An exposed protein surface that mixes arginines with aromatic rings poses a double problem: a binder must cover the rings with nonpolar atoms while leaving the charges either solvated or paired. The site studied here, on an I78 family peptidase inhibitor from Sphingomonas, was of this kind. All structures and binding effects below were computed, and none was measured.

Target sequence: MLWLLVLAAMPQEEVGPQEDAGVCAAGQAEVLVGERYRRGVPTRAKRLSGARTVRVMWPGQMVTMDFREDRINVRVDYRRRIVAVRCG

Starting binder: EEDIYDLAEEVVDEYDDEEFMKEVFNVAQDIQDFAEENPEEFREKLREKLGGKSVDVRLAVVVVLMSNLTEEQLEILIQVVLELQ

Predicted complex (target, then binder):
Amino acid sequence: MLWLLVLAAMPQEEVGPQEDAGVCAAGQAEVLVGERYRRGVPTRAKRLSGARTVRVMWPGQMVTMDFREDRINVRVDYRRRIVAVRCG
Amino acid sequence: EEDIYDLAEEVVDEYDDEEFMKEVFNVAQDIQDFAEENPEEFREKLREKLGGKSVDVRLAVVVVLMSNLTEEQLEILIQVVLELQ
């Protein structure tokens, strides 16, 4: 029973791709999760998300919790793997 | 000079170990914190910060910071890394 509710929540990341130019949508950029961070990742993240800027976040980095609709955040772990991509 | 990014990426690939990357991230954070200073002070602090680090750490820092620094700041970072080699 609860499984079906989880599935319904998962598809929501695709709902509402009514993005304007420069407005970030993370859905397409999620293919980056699991890859190693490499030189071309920032460019790919911006292209896949439509974002104008990228912020790479490493473990222990102090970052503000502000929201920017035009920024894609790429979180990496200590082994340089991309663990999350999110707009904000 | 363009090949420095490829060399740096090879170094980071070989050092897939948490202790190395923790040092790299700490150095990168310090550099990010003083990158807002004028170019002369940024360059001087880069020499001080990186002068005591291994070649591998200096190269790995370039990979980490390449998207977080402005083009001007990144150019200065690369110049110092090459200077210290």

This helical minibinder of 85 residues had no reliably predicted placement on the target. Each mutant was built from and compared with the template, the best design up to that point.

## Mutant 1

Bearing A to L at position 28 and V to L at position 63, the binder was predicted to bind about as strongly as before. Added nonpolar bulk in helices 2 and 4 left its placement uncertain, and the template stayed.

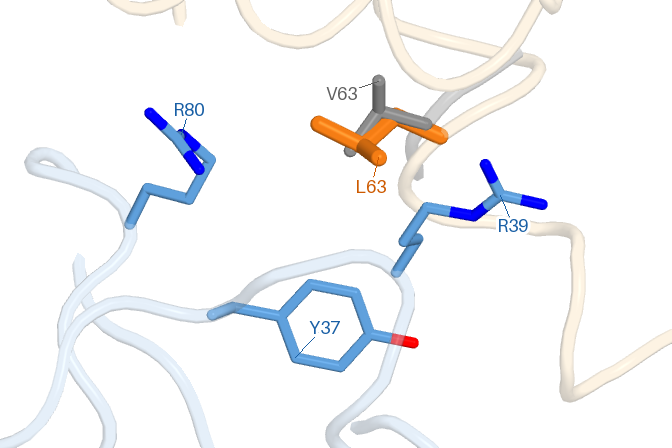
V to L at position 63 near target Y37, R39 and R80, with the old side chain gray, the new orange and target residues blue. In every panel, a dashed line is a polar contact in that particular model; the text goes by what most predictions agree on, which may be fewer bonds.

## Mutant 2

E to M at position 9, E to R at 18, V to Q at 64 and L to F at 65 seemed to hurt predicted binding. Without a dependable pose, no contact could explain why, and all were dropped.

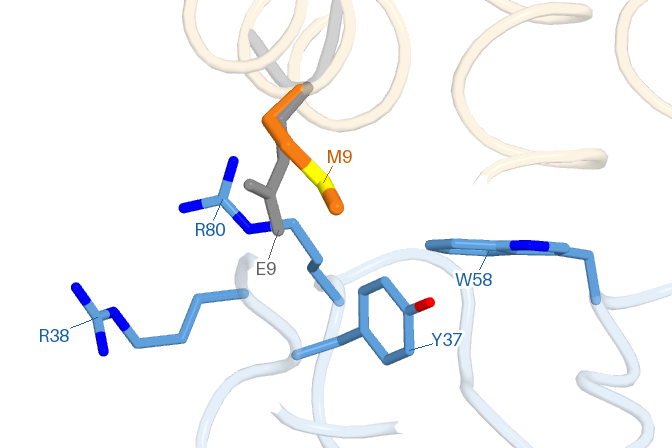
E to M at position 9, the old binder overlaid on the new pose, with target Y37, R38, W58 and R80.

## Mutant 3

Against the template, D to S at position 6, E to F at 9, M to L at 21 and F to D at 25 likely lost on modelled binding. The discarded set removed acids from helix 1 and an aromatic ring from helix 2, and docking remained unresolved.

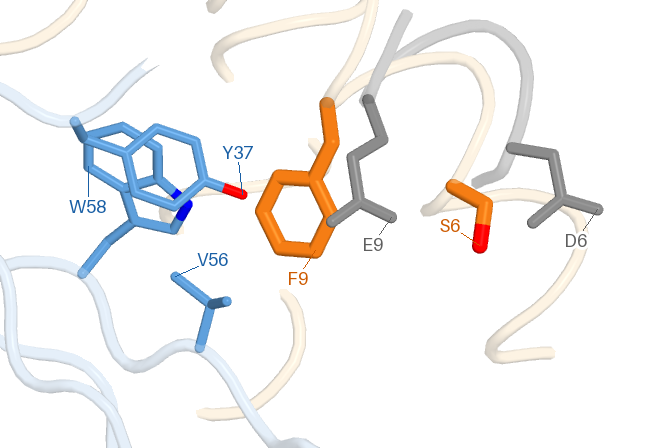
E to F at position 9 and D to S at 6, the old binder overlaid on the new pose, with target Y37, V56 and W58.

## Mutant 4

With E to K at position 9, D to K at 13, E to D at 18 and F to Y at 25, predicted affinity decreased. Lysines may suit an arginine-rich site poorly, but no reliable pose supported that inference. The template stood.

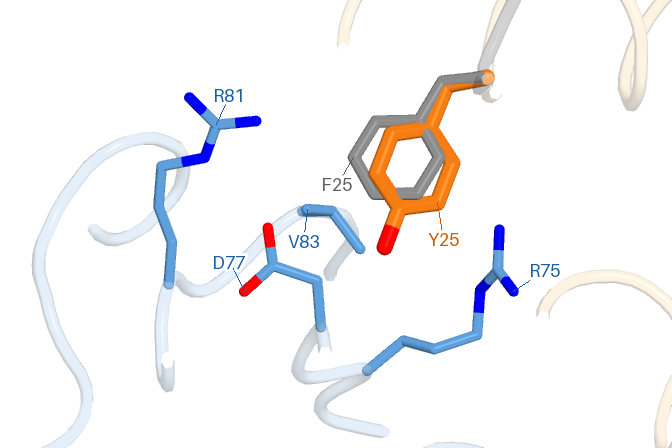
F to Y at position 25, the old binder overlaid on the new pose, with target R75, D77, R81 and V83.

## Mutant 5

V to Y at position 12 and S to E at 67 left the computed hold on the target roughly as it was. Neither the ring nor the charge settled the binder's placement, and neither was kept.

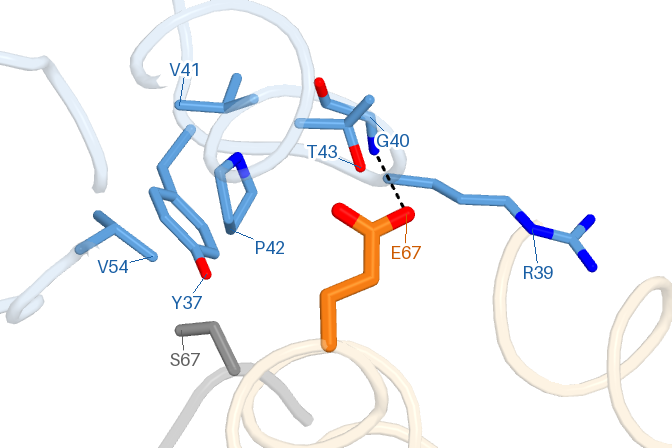
S to E at position 67 beside target Y37, R39, P42 and V54.

## Mutant 6

K to Y at position 49, in helix 3, favored predicted binding, and the mutant became the template. The binder now had a defined pose, yet the tyrosine made no persistent contact with the target, so the contacts did not explain the gain.

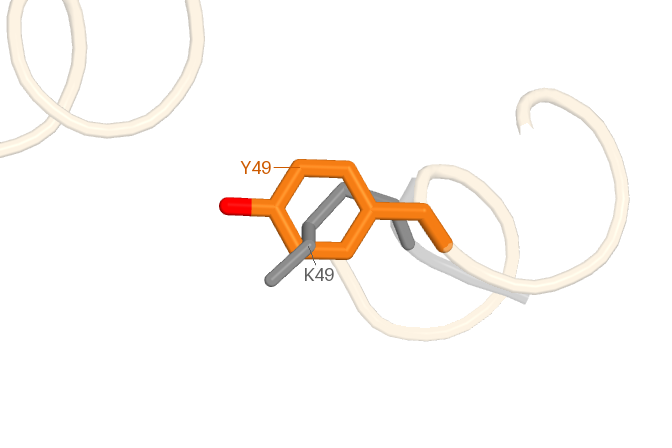
K to Y at position 49, with no target residue close enough to draw.

## Mutant 7

Carrying S to W at position 67 and N to Y at 68, the binder was expected to bind less strongly. In the template, which was retained, the serine hydrogen-bonded to target Y37 and lay against P42 and V54, while the asparagine bonded to the backbone of target V56. The mutant's pose was uncertain, perhaps because large rings crowded this close approach of helix 4.

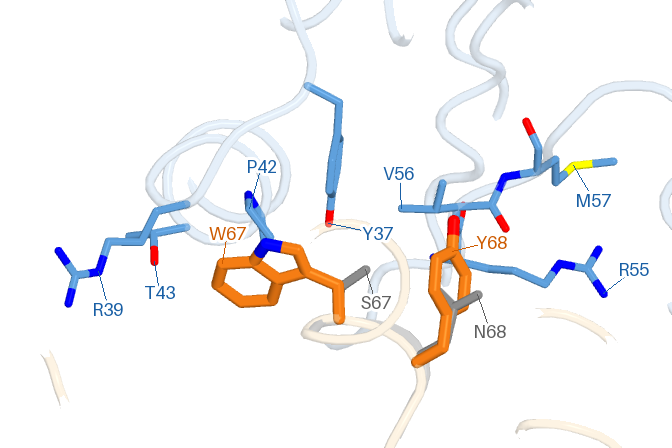
N to Y at position 68 and S to W at 67, overlaid on the earlier pose, with target Y37, P42, R55 and V56.

## Mutant 8

Y to W at position 5, E to G at 9, E to K at 18 and A to S at 28 appeared to hurt modelled binding and were dropped. Binder E9 had formed a salt bridge with target R38 and a hydrogen bond to the R39 backbone, which a glycine side chain cannot supply. The other residues had touched target R39, Y78 and W58, respectively, so the loss of a defined pose had several possible causes.

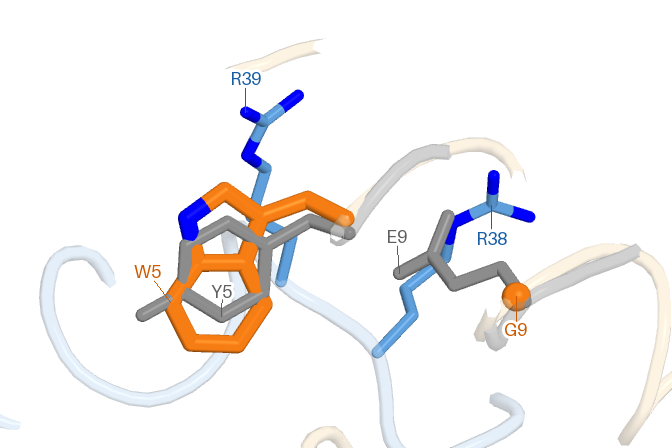
E to G at position 9 and Y to W at 5, overlaid on the earlier pose, with target R38 and R39.

## Mutant 9

Y to L at position 5, F to Y at 25, V to L at 63 and S to P at 67 beat the template by a wide margin in predicted binding, and all were carried forward. Binder Y25 kept the phenylalanine's contacts with target W58, P59, V76 and Y78 and added a hydrogen bond to the D77 backbone. Binder L63 rested on target Y37 and R39, where valine had only grazed Y37.

The proline gave up the serine's hydrogen bond but reached target V56, and the leucine at position 5 stayed against target R39. No single replacement could be credited.

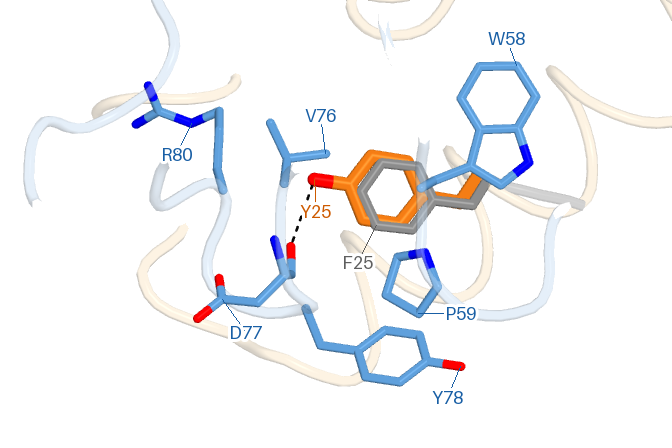
F to Y at position 25 among target W58, P59, V76, D77 and Y78.

## Mutant 10

With Y to F at position 25 alone, predicted affinity decreased. The ring kept its nonpolar neighbors but lost the hydrogen bond to target D77. The hydroxyl therefore appeared to contribute, and tyrosine was retained.

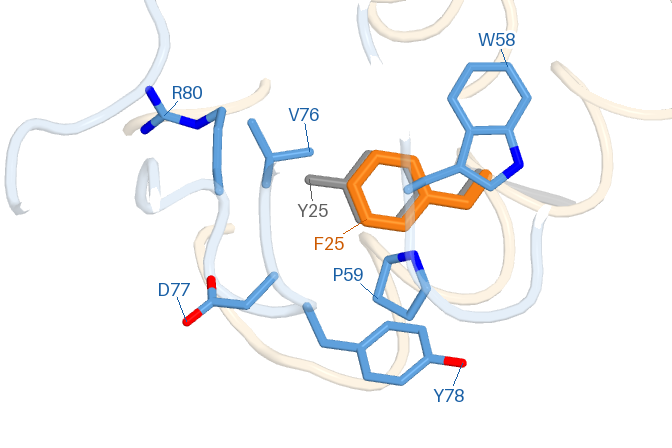
Y to F at position 25 among target W58, P59, V76, D77 and Y78.

## Mutant 11

K to R at position 22 and V to F at 64 tightened the computed hold, giving a new template. The arginine lay on target Y78, as the lysine had. Whereas the valine had touched target W58, the phenylalanine met Y37 and R80, and the backbone of binder L63 gained a hydrogen bond to target Y37. Rings pack well against tyrosine and arginine, a plausible explanation, although the replacements were not separated.

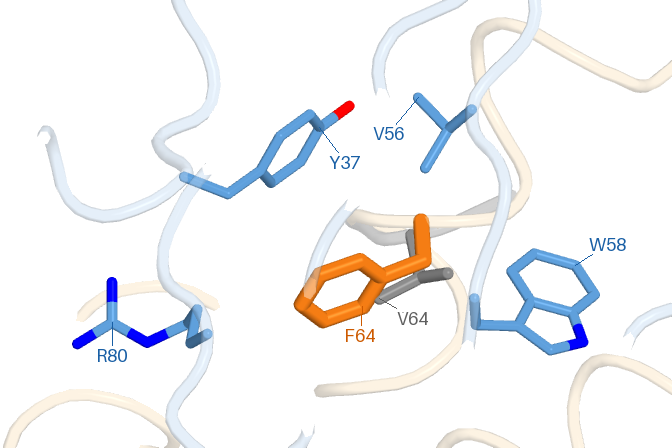
V to F at position 64 with target Y37, V56, W58 and R80.

## Mutant 12

L to V at position 65 disfavored predicted binding and was rejected. Both side chains only brushed target W58, so contacts offered no explanation. Valine's lower helix propensity may have mattered.

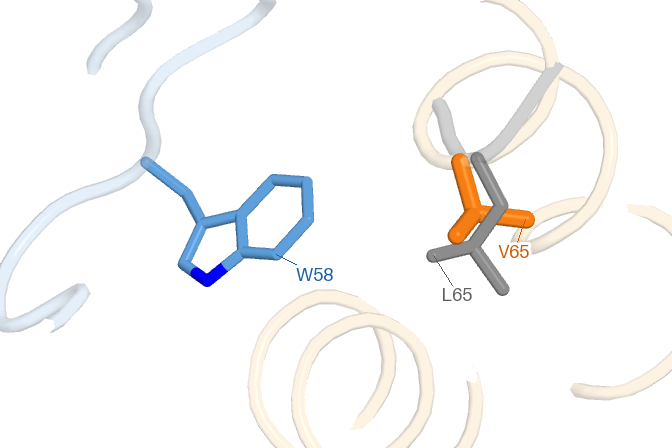
L to V at position 65 near target W58.

## Mutant 13

Bearing Q to T at position 29 and F to L at 64, the binder was predicted to bind more weakly. Threonine preserved a hydrogen bond to target W58 but not the glutamine's packing. Leucine lost the ring's contacts with target Y37 and R80, and the backbone bond from binder L63 disappeared. Either replacement could have been responsible, and neither was kept.

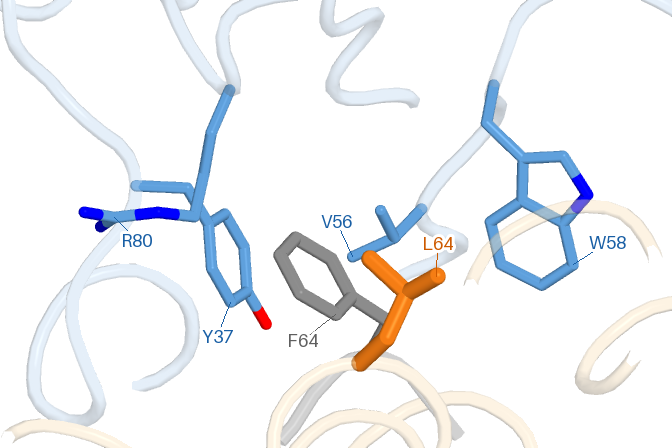
F to L at position 64 with target Y37, V56, W58 and R80.

## Mutant 14

D to E at position 3, R to K at 22, Y to V at 25 and L to F at 63 seemed to hurt predicted binding severely. The discarded mutant had no dependable pose. Valine presumably could not span the target patch covered by tyrosine, but the residues contacting target R39, Y78 and Y37 had changed too.

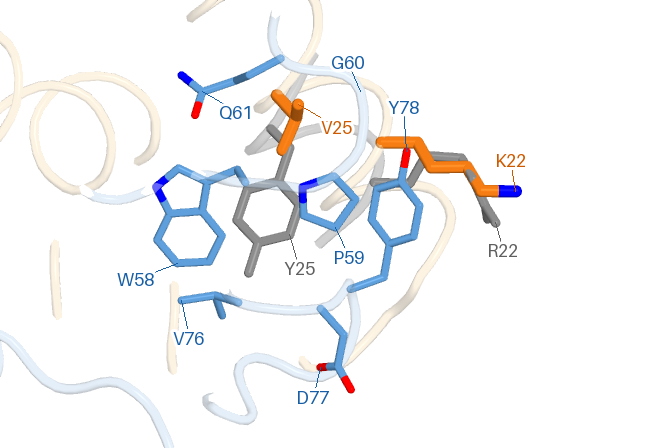
Y to V at position 25 and R to K at 22, with target W58, P59, D77 and Y78.

## Mutant 15

M to L at position 21, Y to F at 25, Q to N at 29 and Q to S at 32 likely tied with the template on modelled binding and were not adopted. Hydrogen bonds to target D77 and Y37 vanished, and packing on W58 thinned. The leucine, however, extended from target Y78 to R79 and R80, possibly compensating.

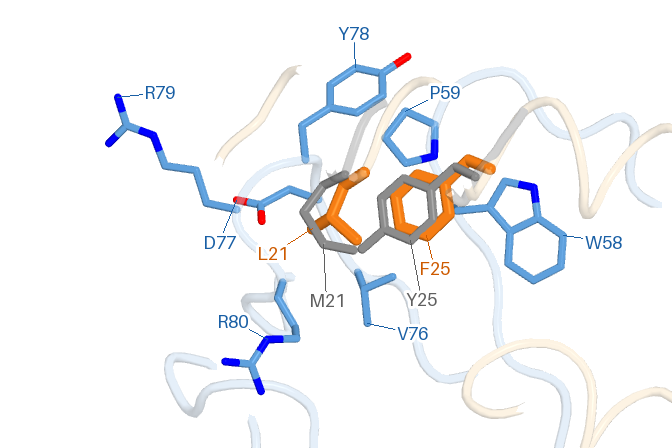
Y to F at position 25 and M to L at 21, with target W58, D77, Y78, R79 and R80.

## Mutant 16

With A to V at position 28 and L to F at 63, predicted affinity fell sharply. Valine touched target W58, as alanine had. Phenylalanine additionally reached target R38, but the backbone bond to Y37 was lost, as was the bond from binder E9 to the target R39 backbone. The extra bulk may have shifted the interface, and the template stayed.

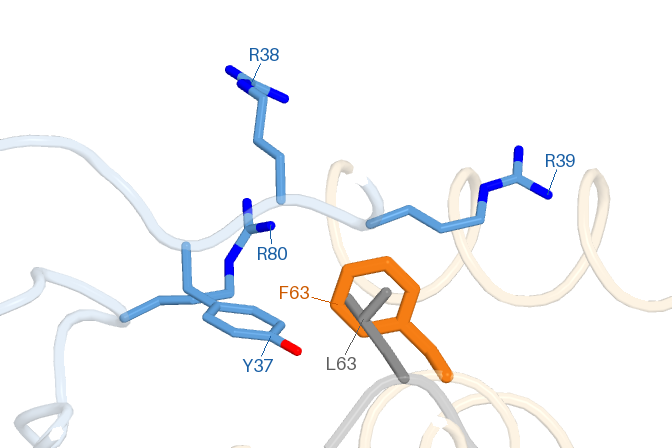
L to F at position 63 with target Y37, R38, R39 and R80.

## Mutant 17

Y to F at position 25 and L to F at 63 left the computed hold much looser and were rejected. The hydrogen bonds to target D77 and Y37 were lost, along with the salt bridge from binder D13 to target R38. Removing the hydroxyl had cost less in mutants 10 and 15, which cast suspicion on the ring at position 63, though it was never tested alone.

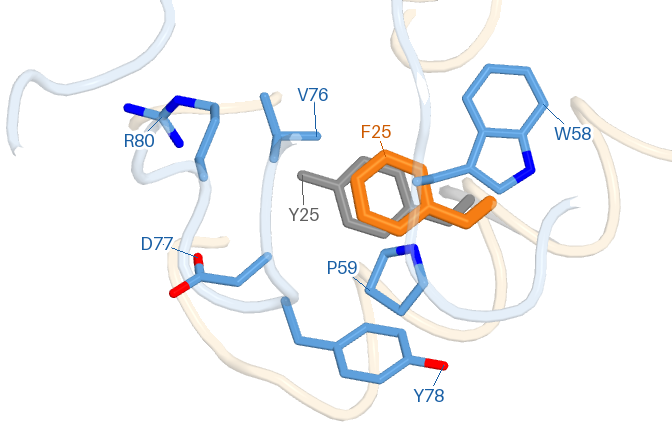
Y to F at position 25 with target W58, P59, V76, D77 and Y78.

## Mutant 18

E to V at position 18 and M to W at 21 strongly disfavored predicted binding. Both still touched target Y78, and the tryptophan reached R79 and R80, as leucine had without a net penalty. However, binder D16 lost its salt bridge to target R36, and binder L63 its packing on target Y37. The larger ring may have displaced the binder, although losing the acid could also have contributed.

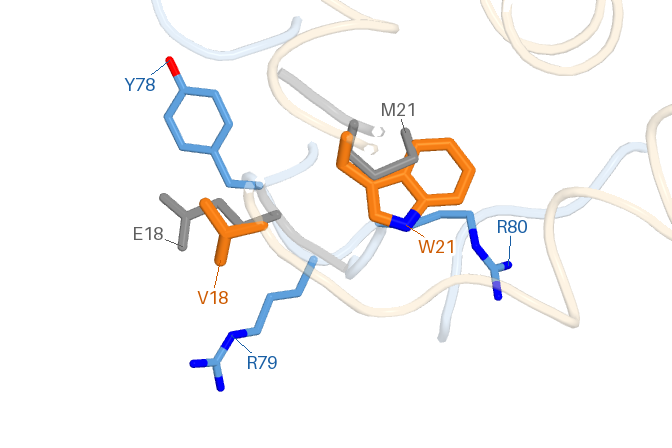
M to W at position 21 and E to V at 18, with target Y78, R79 and R80.

## What the predictions favored

Mutant 11 was the best design overall, predicted to bind far better than the start and with a confidently modelled interface. It combined the replacements of mutants 6, 9 and 11.

Final binder: EEDILDLAEEVVDEYDDEEFMREVYNVAQDIQDFAEENPEEFREKLREYLGGKSVDVRLAVVLFLMPNLTEEQLEILIQVVLELQ

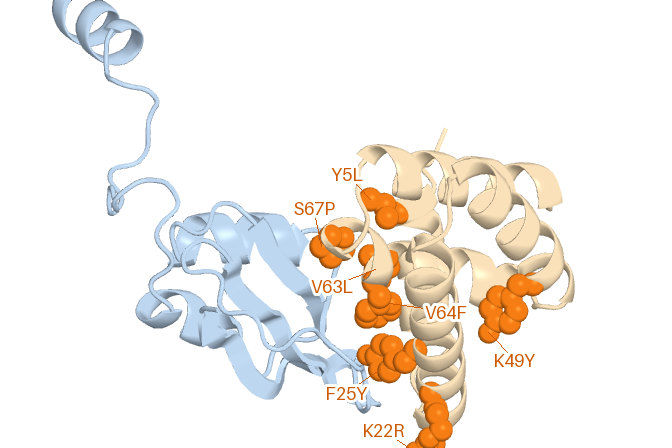
The final complex, with the target pale blue, the binder pale orange and side chains differing from the start as orange spheres.

The predictions favored tyrosine at binder position 25, its ring among target W58, P59, V76 and Y78 and its hydroxyl at the D77 backbone. In helix 4, the preferred combination placed leucine at 63 and phenylalanine at 64 against target Y37, a compact proline at 67 against P42 and V56, and asparagine at 68 on the V56 backbone. Binder acids at 3, 6, 9, 13 and 16 faced target R36, R38, R39 and R80, while glutamines at 29 and 32 covered target W58. Binder Y49 and L65 were also preferred, for reasons the contacts left open.

The predictions argued against valine at binder position 65 and against combinations that stripped acids from helix 1, shrank position 25 or 64, or placed large rings at 21, 63, 67 or 68.